# Side-chain swaps in a minibinder against a Thalassospira response regulatory domain

The target was a response regulatory domain-containing protein from Thalassospira.

Target sequence: MPDKESLKRIYVVEDDIDIQFIIEMALVEIGGFDVVVFPDGQSLFNTLNDNQPDLILLDVMLPDDDGPTIIKKLKSNPSYAQIPVIFATARVRDKEVETYYALGAIGVLPKPYEIEDLCDQITDMFVNA

Starting binder sequence: MAFTEEQREELRRRAEKVARYLEEHWDGKGVSDPLEEVVDFFEDDFYFSEESDPEEDIALFFDRLDEEYGPYSDRALRVLEKAFSRIIEEVR

Predicted structure:
Amino acid sequence: MPDKESLKRIYVVEDDIDIQFIIEMALVEIGGFDVVVFPDGQSLFNTLNDNQPDLILLDVMLPDDDGPTIIKKLKSNPSYAQIPVIFATARVRDKEVETYYALGAIGVLPKPYEIEDLCDQITDMFVNA
Amino acid sequence: MAFTEEQREELRRRAEKVARYLEEHWDGKGVSDPLEEVVDFFEDDFYFSEESDPEEDIALFFDRLDEEYGPYSDRALRVLEKAFSRIIEEVR
């Protein structure tokens, strides 16, 4: 079972540069995590070839491949399938959330993020996965 | 150098996105809406002059927000302050 100490490196997929800064600073300053932010799925996959994170925080709404498409690609590749994924979404409807868990996500976070709680929320989802 | 009109317009637009995180972390106390305060800060001509130091002005602005509208998390304030500083640096 994963424990709190094994969560150190987080990759974030978020296309808005201002939100990228906010979430990066929150995860680094409050959580002490090692964070890399990607604007899209292609840049994420280019980096995964060389370095893998302990967790991916994945926006559902992205301009090219969306979050559901990206997690499907992750789970279909044996090298990446075990990387935990948390979705971030502005729309937290029961039916859509069930779909995200069916795709293999370990959690779903509402946007805008709760800056105070973000790191604890991610850690709790990671430990309980 | 002072900010151009185009730069000030971009600062204002980006400030609205960041201010939504302040709004989410505020309990609603005080005389003014925190979103309105952030927008006014980025629209103030003072921050577009050669005499201003944006990093000092940002720090004073967030100290004032915390004093007038608190309690607001010191950690969340620090995150938002750094985000504002980064936005200004990128626009400059």
């Amino acid at each position: 079972m994963p424990d709190k100490e094994s969560l150190k490196r987080i990759y974030v997929v978020e296309d808005d540069i201002d939100i990228q800064f906010i979430i990066e600073m929150a995860l680094v300053e409050i959580g002490g995590f090692d964070v890399v932010v990607f604007p899209d799925g292609q840049s994420l996959f280019n980096t995964l070839n060389d370095n893998q994170p302990d967790l991916i925080l994945l926006d559902v709404m992205l301009p090219d491949d969306d979050g559901p498409t990206i997690i499907k690609k992750l789970k279909s590749n044996p090298s990446y399938a075990q990387i935990p994924v948390i979705f971030a979404t502005a729309r937290v409807r029961d039916k859509e959330v069930e779909t995200y868990y069916a795709l293999g996500a370990i959690g779903v976070l509402p946007k805008p993020y709760e800056i105070e709680d973000l790191c604890d929320q991610i850690t709790d989802m990671f430990v309980n996965a | 150098m002072a900010f151009t009109e185009e730069q000030r317009e971009e600062l204002r637009r980006r400030a609205e996105k960041v201010a939504r995180y302040l709004e989410e972390h505020w309990d609603g106390k005080g005389v003014s809406d925190p979103l309105e305060e952030v927008v006014d800060f980025f629209e103030d001509d003072f921050y577009f002059s050669e005499e201003s130091d944006p990093e000092e002005d940002i720090a004073l602005f967030f100290d004032r927000l915390d004093e007038e509208y608190g309690p607001y998390s010191d950690r969340a304030l620090r995150v938002l302050e750094k985000a504002f500083s980064r936005i200004i640096e990128e626009v400059r």

All structures and binding effects described here were predicted by computation, and none was measured in a laboratory.

## Binder helices 1 and 4

The first mutant combined R14I, K17L and E90K, and its predicted affinity decreased sharply from that of the starting design. On binder helix 1, R14 had formed a salt bridge with target D18, and K17 with target D16 and D18. On helix 4, E90 had rested against target F21. The mutant could not be placed reliably on the target. Hydrophobic side chains cannot pair with aspartates, which probably contributed, although the charge reversal at binder position 90 may also have mattered. The starting design remained the incumbent.

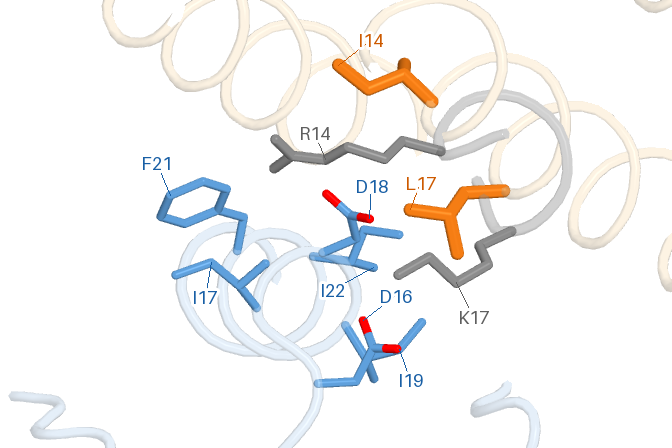
Binder swaps K17L and R14I are overlaid on the earlier pose near target D16, D18 and F21, with old side chains gray, new ones orange and target residues blue. Only one of the repeated predictions is pictured each time, with dashes for its possible hydrogen bonds; a bond that most other predictions lack is treated as absent in the text.

S73K with I87Y gave a much poorer predicted binder. The binder's loop residue S73 had made no lasting contact with the target, and its I87 had only grazed target D18. No dependable complex emerged, and these sparse contacts did not explain why, though tyrosine may have been too bulky at position 87.

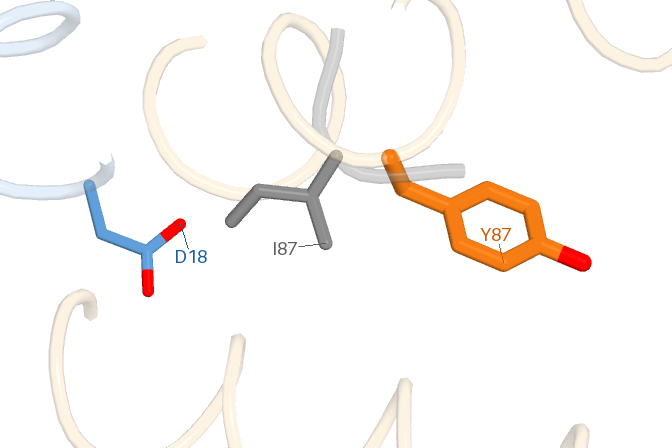
Binder swap I87Y is overlaid on the earlier pose beside target D18.

With H25N, L80Y and A83L, predicted affinity decreased steeply. Binder H25 had brushed target Y113, E114 and I115, binder A83 had just reached target I22, and binder L80 had no regular partner on the target. The mutant's binding mode was uncertain. The larger side chains on helix 4 could have crowded the fold or the interface, but neither was tested alone.

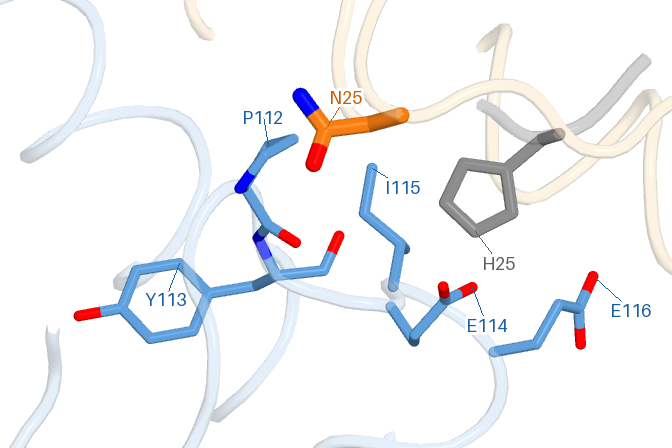
Binder swap H25N is superimposed on the earlier pose along target P112 to E116.

The pair R86A and I87Y made a far poorer predicted binder. Binder R86 had lain against the ring of target F21, while neighboring I87 lightly touched target D18. The mutant had no convincing position on the target. Alanine lacks the long carbon stem that arginine can lay across a ring, but the tyrosine was an equally possible cause.

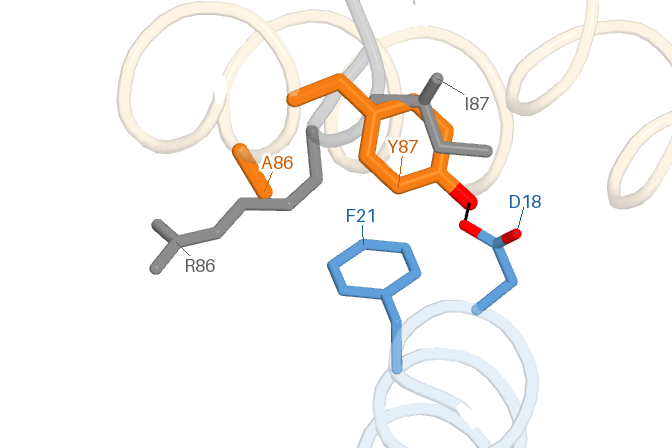
Binder swaps R86A and I87Y are shown with target D18 and F21.

E24D, H25N and R86M together brought a large decrease in predicted affinity. Binder E24 had not engaged the target consistently, binder H25 had skimmed target Y113 to I115, and binder R86 had leaned on target F21. No new contacts could be assigned with confidence. Since methionine generally suits an aromatic neighbor, the old contacts offered no clear explanation.

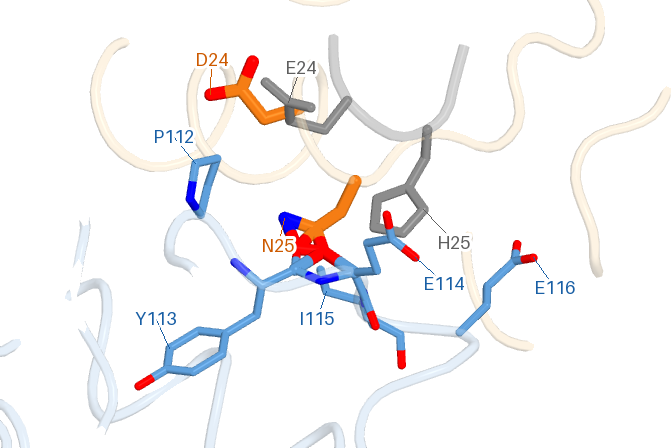
Binder swaps H25N and E24D appear beside target P112 to E116.

A mutant carrying Y21V and R86L was a much poorer predicted binder. Binder Y21 had spread across a hydrophobic patch made of target I19, I22, P112 and I115, and binder R86 had met target F21. The new complex was poorly defined. Valine is hydrophobic but probably too short to span that patch, although its effect could not be separated from the leucine's.

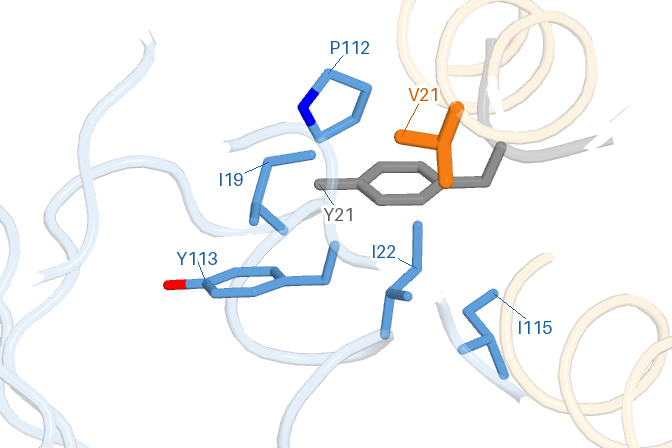
Binder swap Y21V is set on the earlier pose among target I19, I22, P112 and I115.

Predicted affinity decreased greatly with Y21Q, K82R and R86T. Binder K82 had lain along target M25 and E29, and the other swaps altered the binder's contacts with the hydrophobic patch and target F21. No reliable arrangement replaced the old one. Arginine kept the charge at position 82, so a polar glutamine in place of the ring, or the short threonine, seemed the likelier cause.

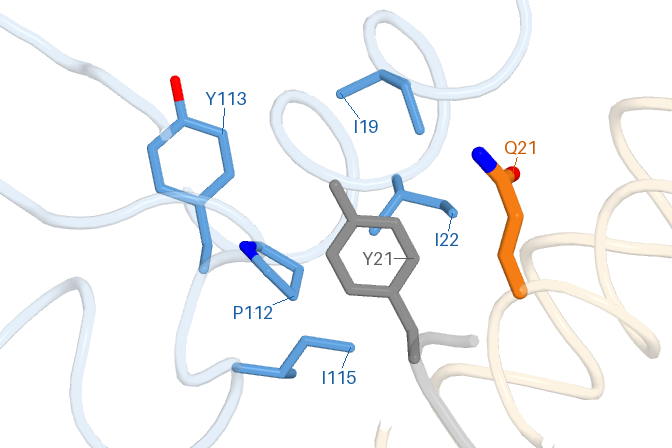
Target I19, I22, P112 and I115 surround binder swap Y21Q, drawn on the earlier pose.

H25L and E90P produced a far poorer predicted binder. The binder's histidine had made only glancing contact with target Y113 to I115, and its glutamate had touched target F21. Where the mutant would sit was unclear. Proline lacks the backbone hydrogen that a helix uses and may have distorted the end of helix 4, but the leucine could also have contributed.

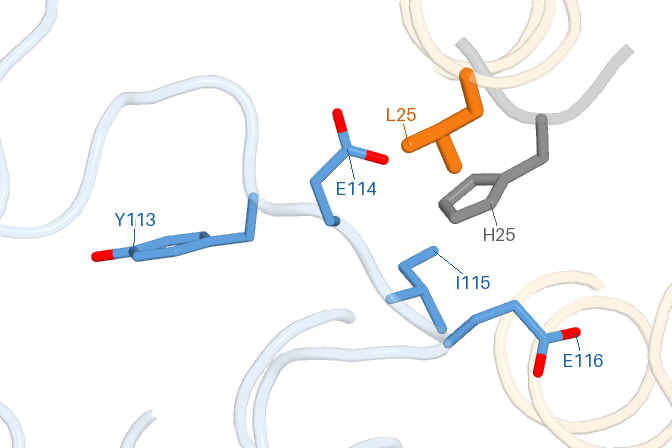
Binder swap H25L is overlaid on the earlier pose next to target Y113 to E116.

Combining Y21M, K82N and I87Y decreased predicted affinity by a wide margin. The original binder residues had faced, respectively, the target's hydrophobic patch, its M25 and E29, and the edge of its D18. The mutant found no well-defined binding mode. Flexible methionine may have been a poor substitute for a flat ring, although I87Y had also been present in earlier large losses.

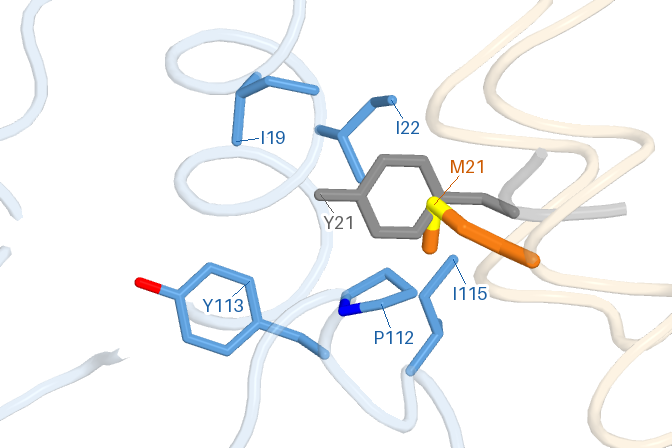
Binder swap Y21M is superimposed on the earlier pose with target I19, I22, P112 and I115.

The R14K and E90M mutant was a much poorer predicted binder. Binder R14 had both pressed against target D18 and paired with its charge, while binder E90 had adjoined target F21. The mutant's contacts were too uncertain to describe. Lysine preserves the positive charge, so the reach and shape of arginine may have mattered, or methionine may have been unsuitable at position 90.

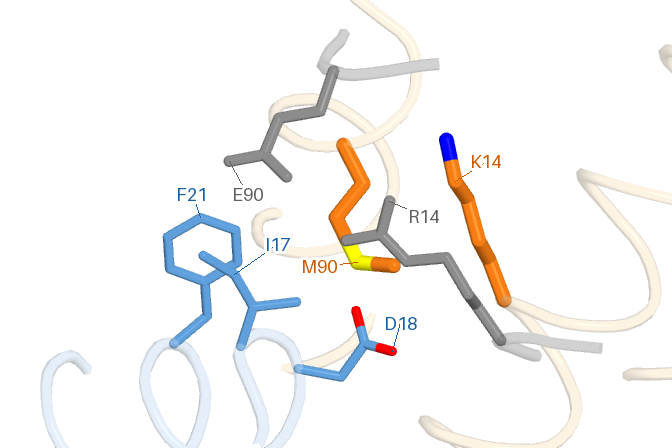
Binder swaps R14K and E90M are set on the earlier pose near target I17, D18 and F21.

After R14G, S73D and R86I, predicted affinity decreased sharply. Glycine removed the side chain that had bridged to target D18 and may also have loosened binder helix 1. Branched isoleucine replaced the long side chain over target F21, whereas binder S73 had no stable target contact to lose. The mutant could not be positioned with confidence, and the starting design was still the incumbent.

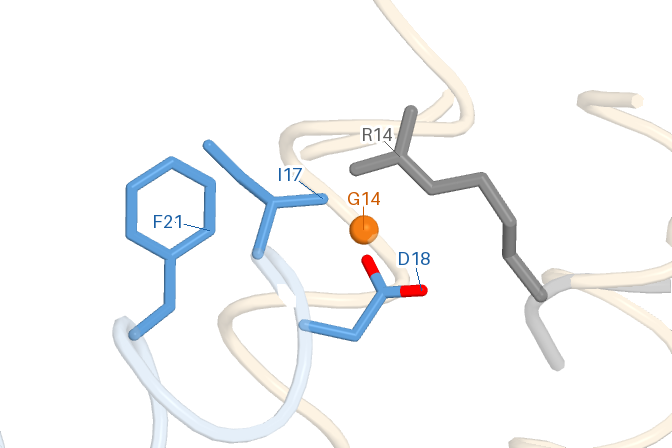
Binder swap R14G is drawn on the earlier pose opposite target I17, D18 and F21.

## Around target F21, E24 and the hydrophobic patch

R12A with R86K gave a better predicted binder, which became the incumbent. Binder position 12 made no persistent target contact as either arginine or alanine. Binder K86 kept the packing against target F21 and added a salt bridge to target E24. Lysine plausibly suited this site because its carbon stem could cover the ring while its amine reached the acid. An indirect contribution from R12A was not excluded, and both swaps were carried forward.

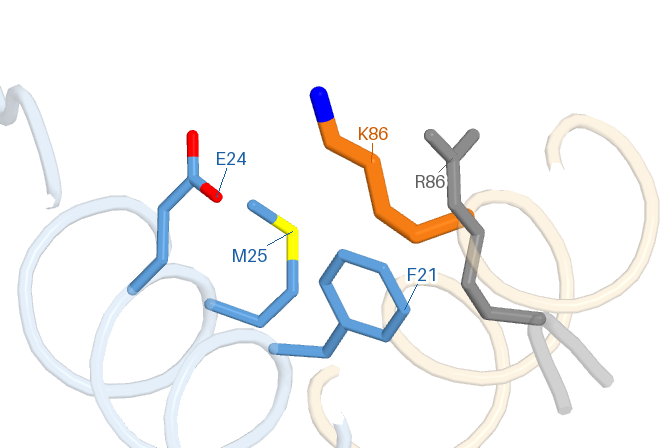
Binder swap R86K is shown with target F21, E24 and M25.

On this background, R14M and Y21I decreased predicted affinity greatly. In the incumbent, binder R14 still paired with target D18, and binder Y21 both covered the hydrophobic patch and hydrogen-bonded to the backbone of target Y113. No trustworthy complex was obtained for the mutant. Methionine has no charge, and isoleucine has neither ring nor hydroxyl, so either swap could have accounted for the loss.

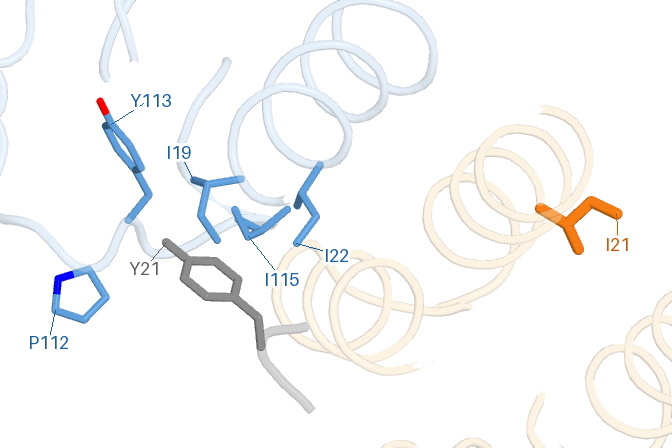
Binder swap Y21I is overlaid on the earlier pose among target I19, I22, P112, Y113 and I115.

D27L and K86R made a far poorer predicted binder. The binder's loop residue D27 had been at the fringe of target E114 and E116, and its K86 had engaged target F21 and E24. The mutant's placement was unresolved. Arginine had not bridged to target E24 in the starting design, so its return may have cost that interaction, while leucine put a hydrophobic group beside acidic residues.

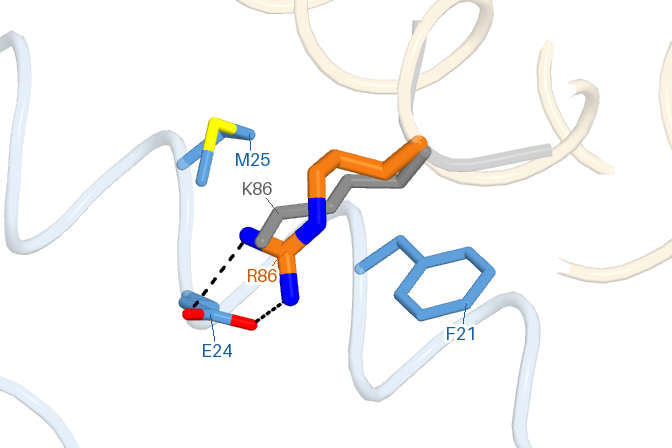
Binder swap K86R appears alongside target F21, E24 and M25.

Predicted affinity decreased steeply with Y21D and R75Y. Binder Y21 had covered the hydrophobic patch, whereas binder R75 made only marginal contact with target I30 and E116 in this incumbent. The mutant lacked a credible bound arrangement. A short, charged aspartate is costly to bury against isoleucines and proline, making it the more likely cause, though it was not tested separately.

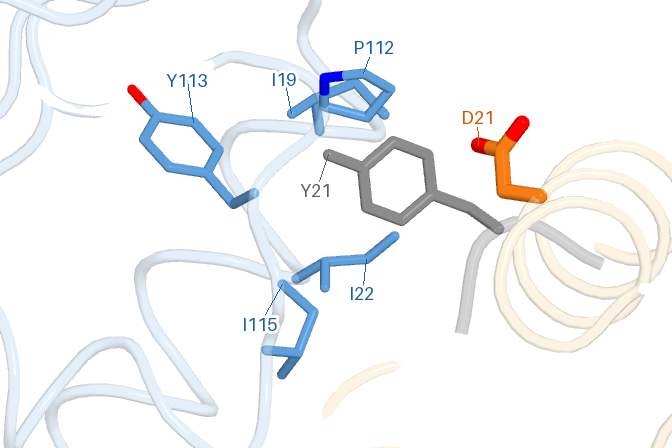
Target I19, I22, P112 and I115 flank binder swap Y21D, superimposed on the earlier pose.

The mutant with R14T, W26R and K86W was a much poorer predicted binder. Binder W26 had nestled against target I30, I115 and E116, and binder R14 and K86 had paired with target D18 and E24, respectively. The new interface could not be defined. The swaps removed the charges behind those salt bridges and put a charge on a largely hydrophobic surface, any of which could have been damaging.

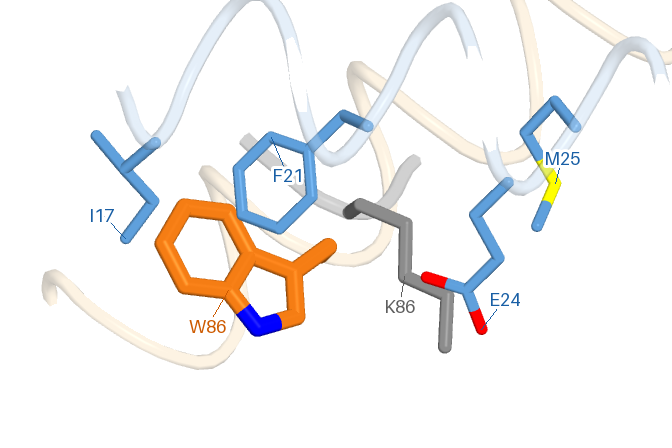
Binder swap K86W is set on the earlier pose near target I17, F21, E24 and M25.

## Target P112 to D117 and the interface periphery

H25N with E90N increased predicted affinity greatly, and this mutant became the incumbent. Binder N25 lay against target P112 and shared a backbone-to-backbone hydrogen bond with target I115, just as H25 had in the previous incumbent. Binder E90 had been resting on target I17, whereas N90 rested on target F21. Elsewhere, binder D27, V79 and A83 gained packing against target E116, E29 and I22, respectively, and binder Y21 lost its hydrogen bond to target Y113.

These scattered changes suggested that the binder had settled a little differently, and removing a negative charge near an acidic target may have helped. Neither swap could take the credit alone. H25N had appeared in much poorer predicted binders, as had lysine, proline and methionine at position 90, always with other swaps. Neither N25 nor the loss of that charge was therefore enough in every setting.

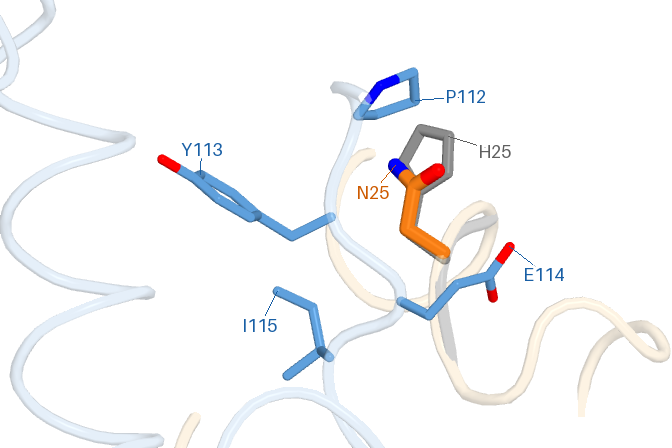
Binder swap H25N is shown with target P112, Y113, E114 and I115.

D27S, F41T and K82G yielded a better predicted binder, and all were carried forward. Binder D27 had pressed against target E116, with its negative charge close to both that residue and target D117. S27 instead hydrogen-bonded to target E114 through its backbone and side chain. Trading repulsion for hydrogen bonding was the most plausible source of the gain, although no mutant isolated it.

Binder position 41, on helix 2, had no sustained target contact before or after. Binder G82 only grazed target M25, giving up the lysine's packing against target M25 and E29, and binder V79 also lost its packing on target E29. Those contacts were apparently dispensable in this combination.

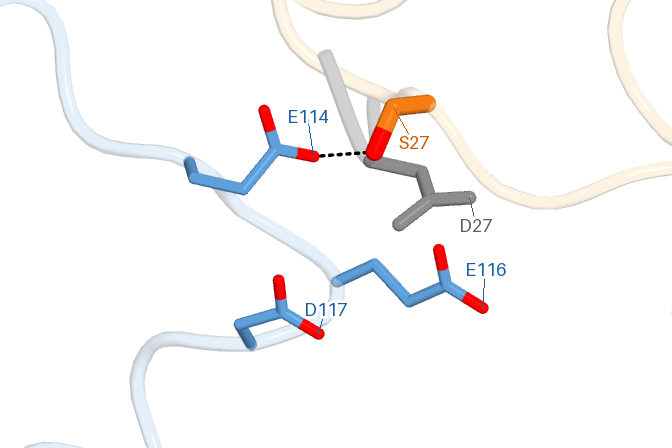
Binder swap D27S appears beside target E114, E116 and D117.

F42L and L60E left predicted affinity essentially unchanged, and the incumbent was kept. These positions, on binder helices 2 and 3, did not engage the target consistently with either the old or the new side chains, which fitted the neutral outcome. Binder R78 gained packing against target E29 without evident benefit.

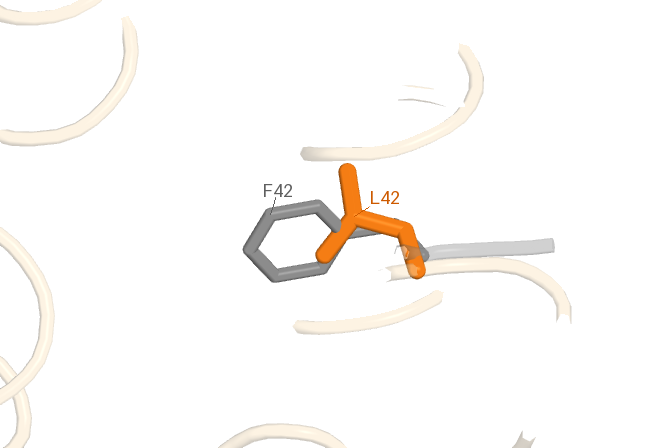
Binder swap F42L is shown with no target residue near enough to be drawn.

## The whole interface

The best design overall carried R12A, H25N, D27S, F41T, K82G, R86K and E90N. It was a far better predicted binder than the starting design, and its interface was modelled with confidence.

Final binder sequence: MAFTEEQREELARRAEKVARYLEENWSGKGVSDPLEEVVDTFEDDFYFSEESDPEEDIALFFDRLDEEYGPYSDRALRVLEGAFSKIIENVR

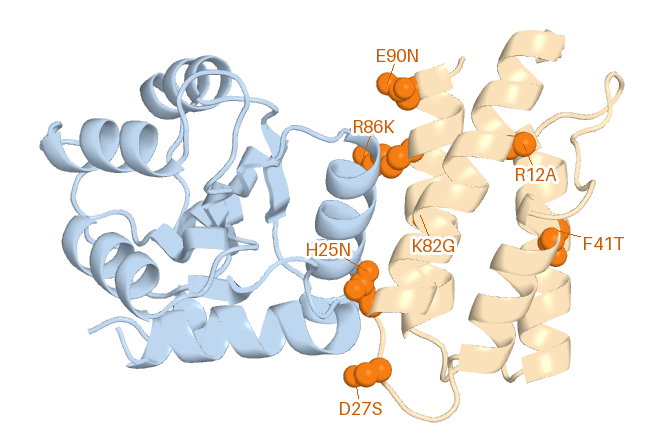
The final complex is shown with the target pale blue, the binder pale orange and the side chains that differ from the start as orange spheres.

The predictions favored a hydrophobic center bordered by positive charges. At the center, binder Y21 covered target I19, I22, P112 and I115, and binder W26 lay against target I30, I115 and E116. Smaller nonpolar binder residues filled in around them: V18 on target I22, L22 on target I115, and V79 on target M25, A26 and I30. Target F21 was met by binder A83, K86, I87 and N90. Around the border, salt bridges joined binder R14 to target D18, binder K17 to target D16 and D18, binder R75 to target E116, binder R78 to target E29, and binder K86 to target E24.

Along target E114 to E116, the predictions favored small, uncharged binder residues able to form hydrogen bonds, largely through the backbone. Binder N25 bonded to target I115, binder S27 to target E114, and binder G28 to target E116.

Because every mutant carried several swaps, preferences at single positions remained inferences. Within that limit, the predictions favored a binder with arginine at 14, a positive charge at 17, aromatic rings at 21 and 26, serine at 27, lysine at 86, and asparagines at 25 and 90 together. They disfavored combinations that replaced binder R14 or Y21, put bulkier residues at 80, 83 or 87, introduced proline at 90, or left an acidic side chain beside target E116 and D117.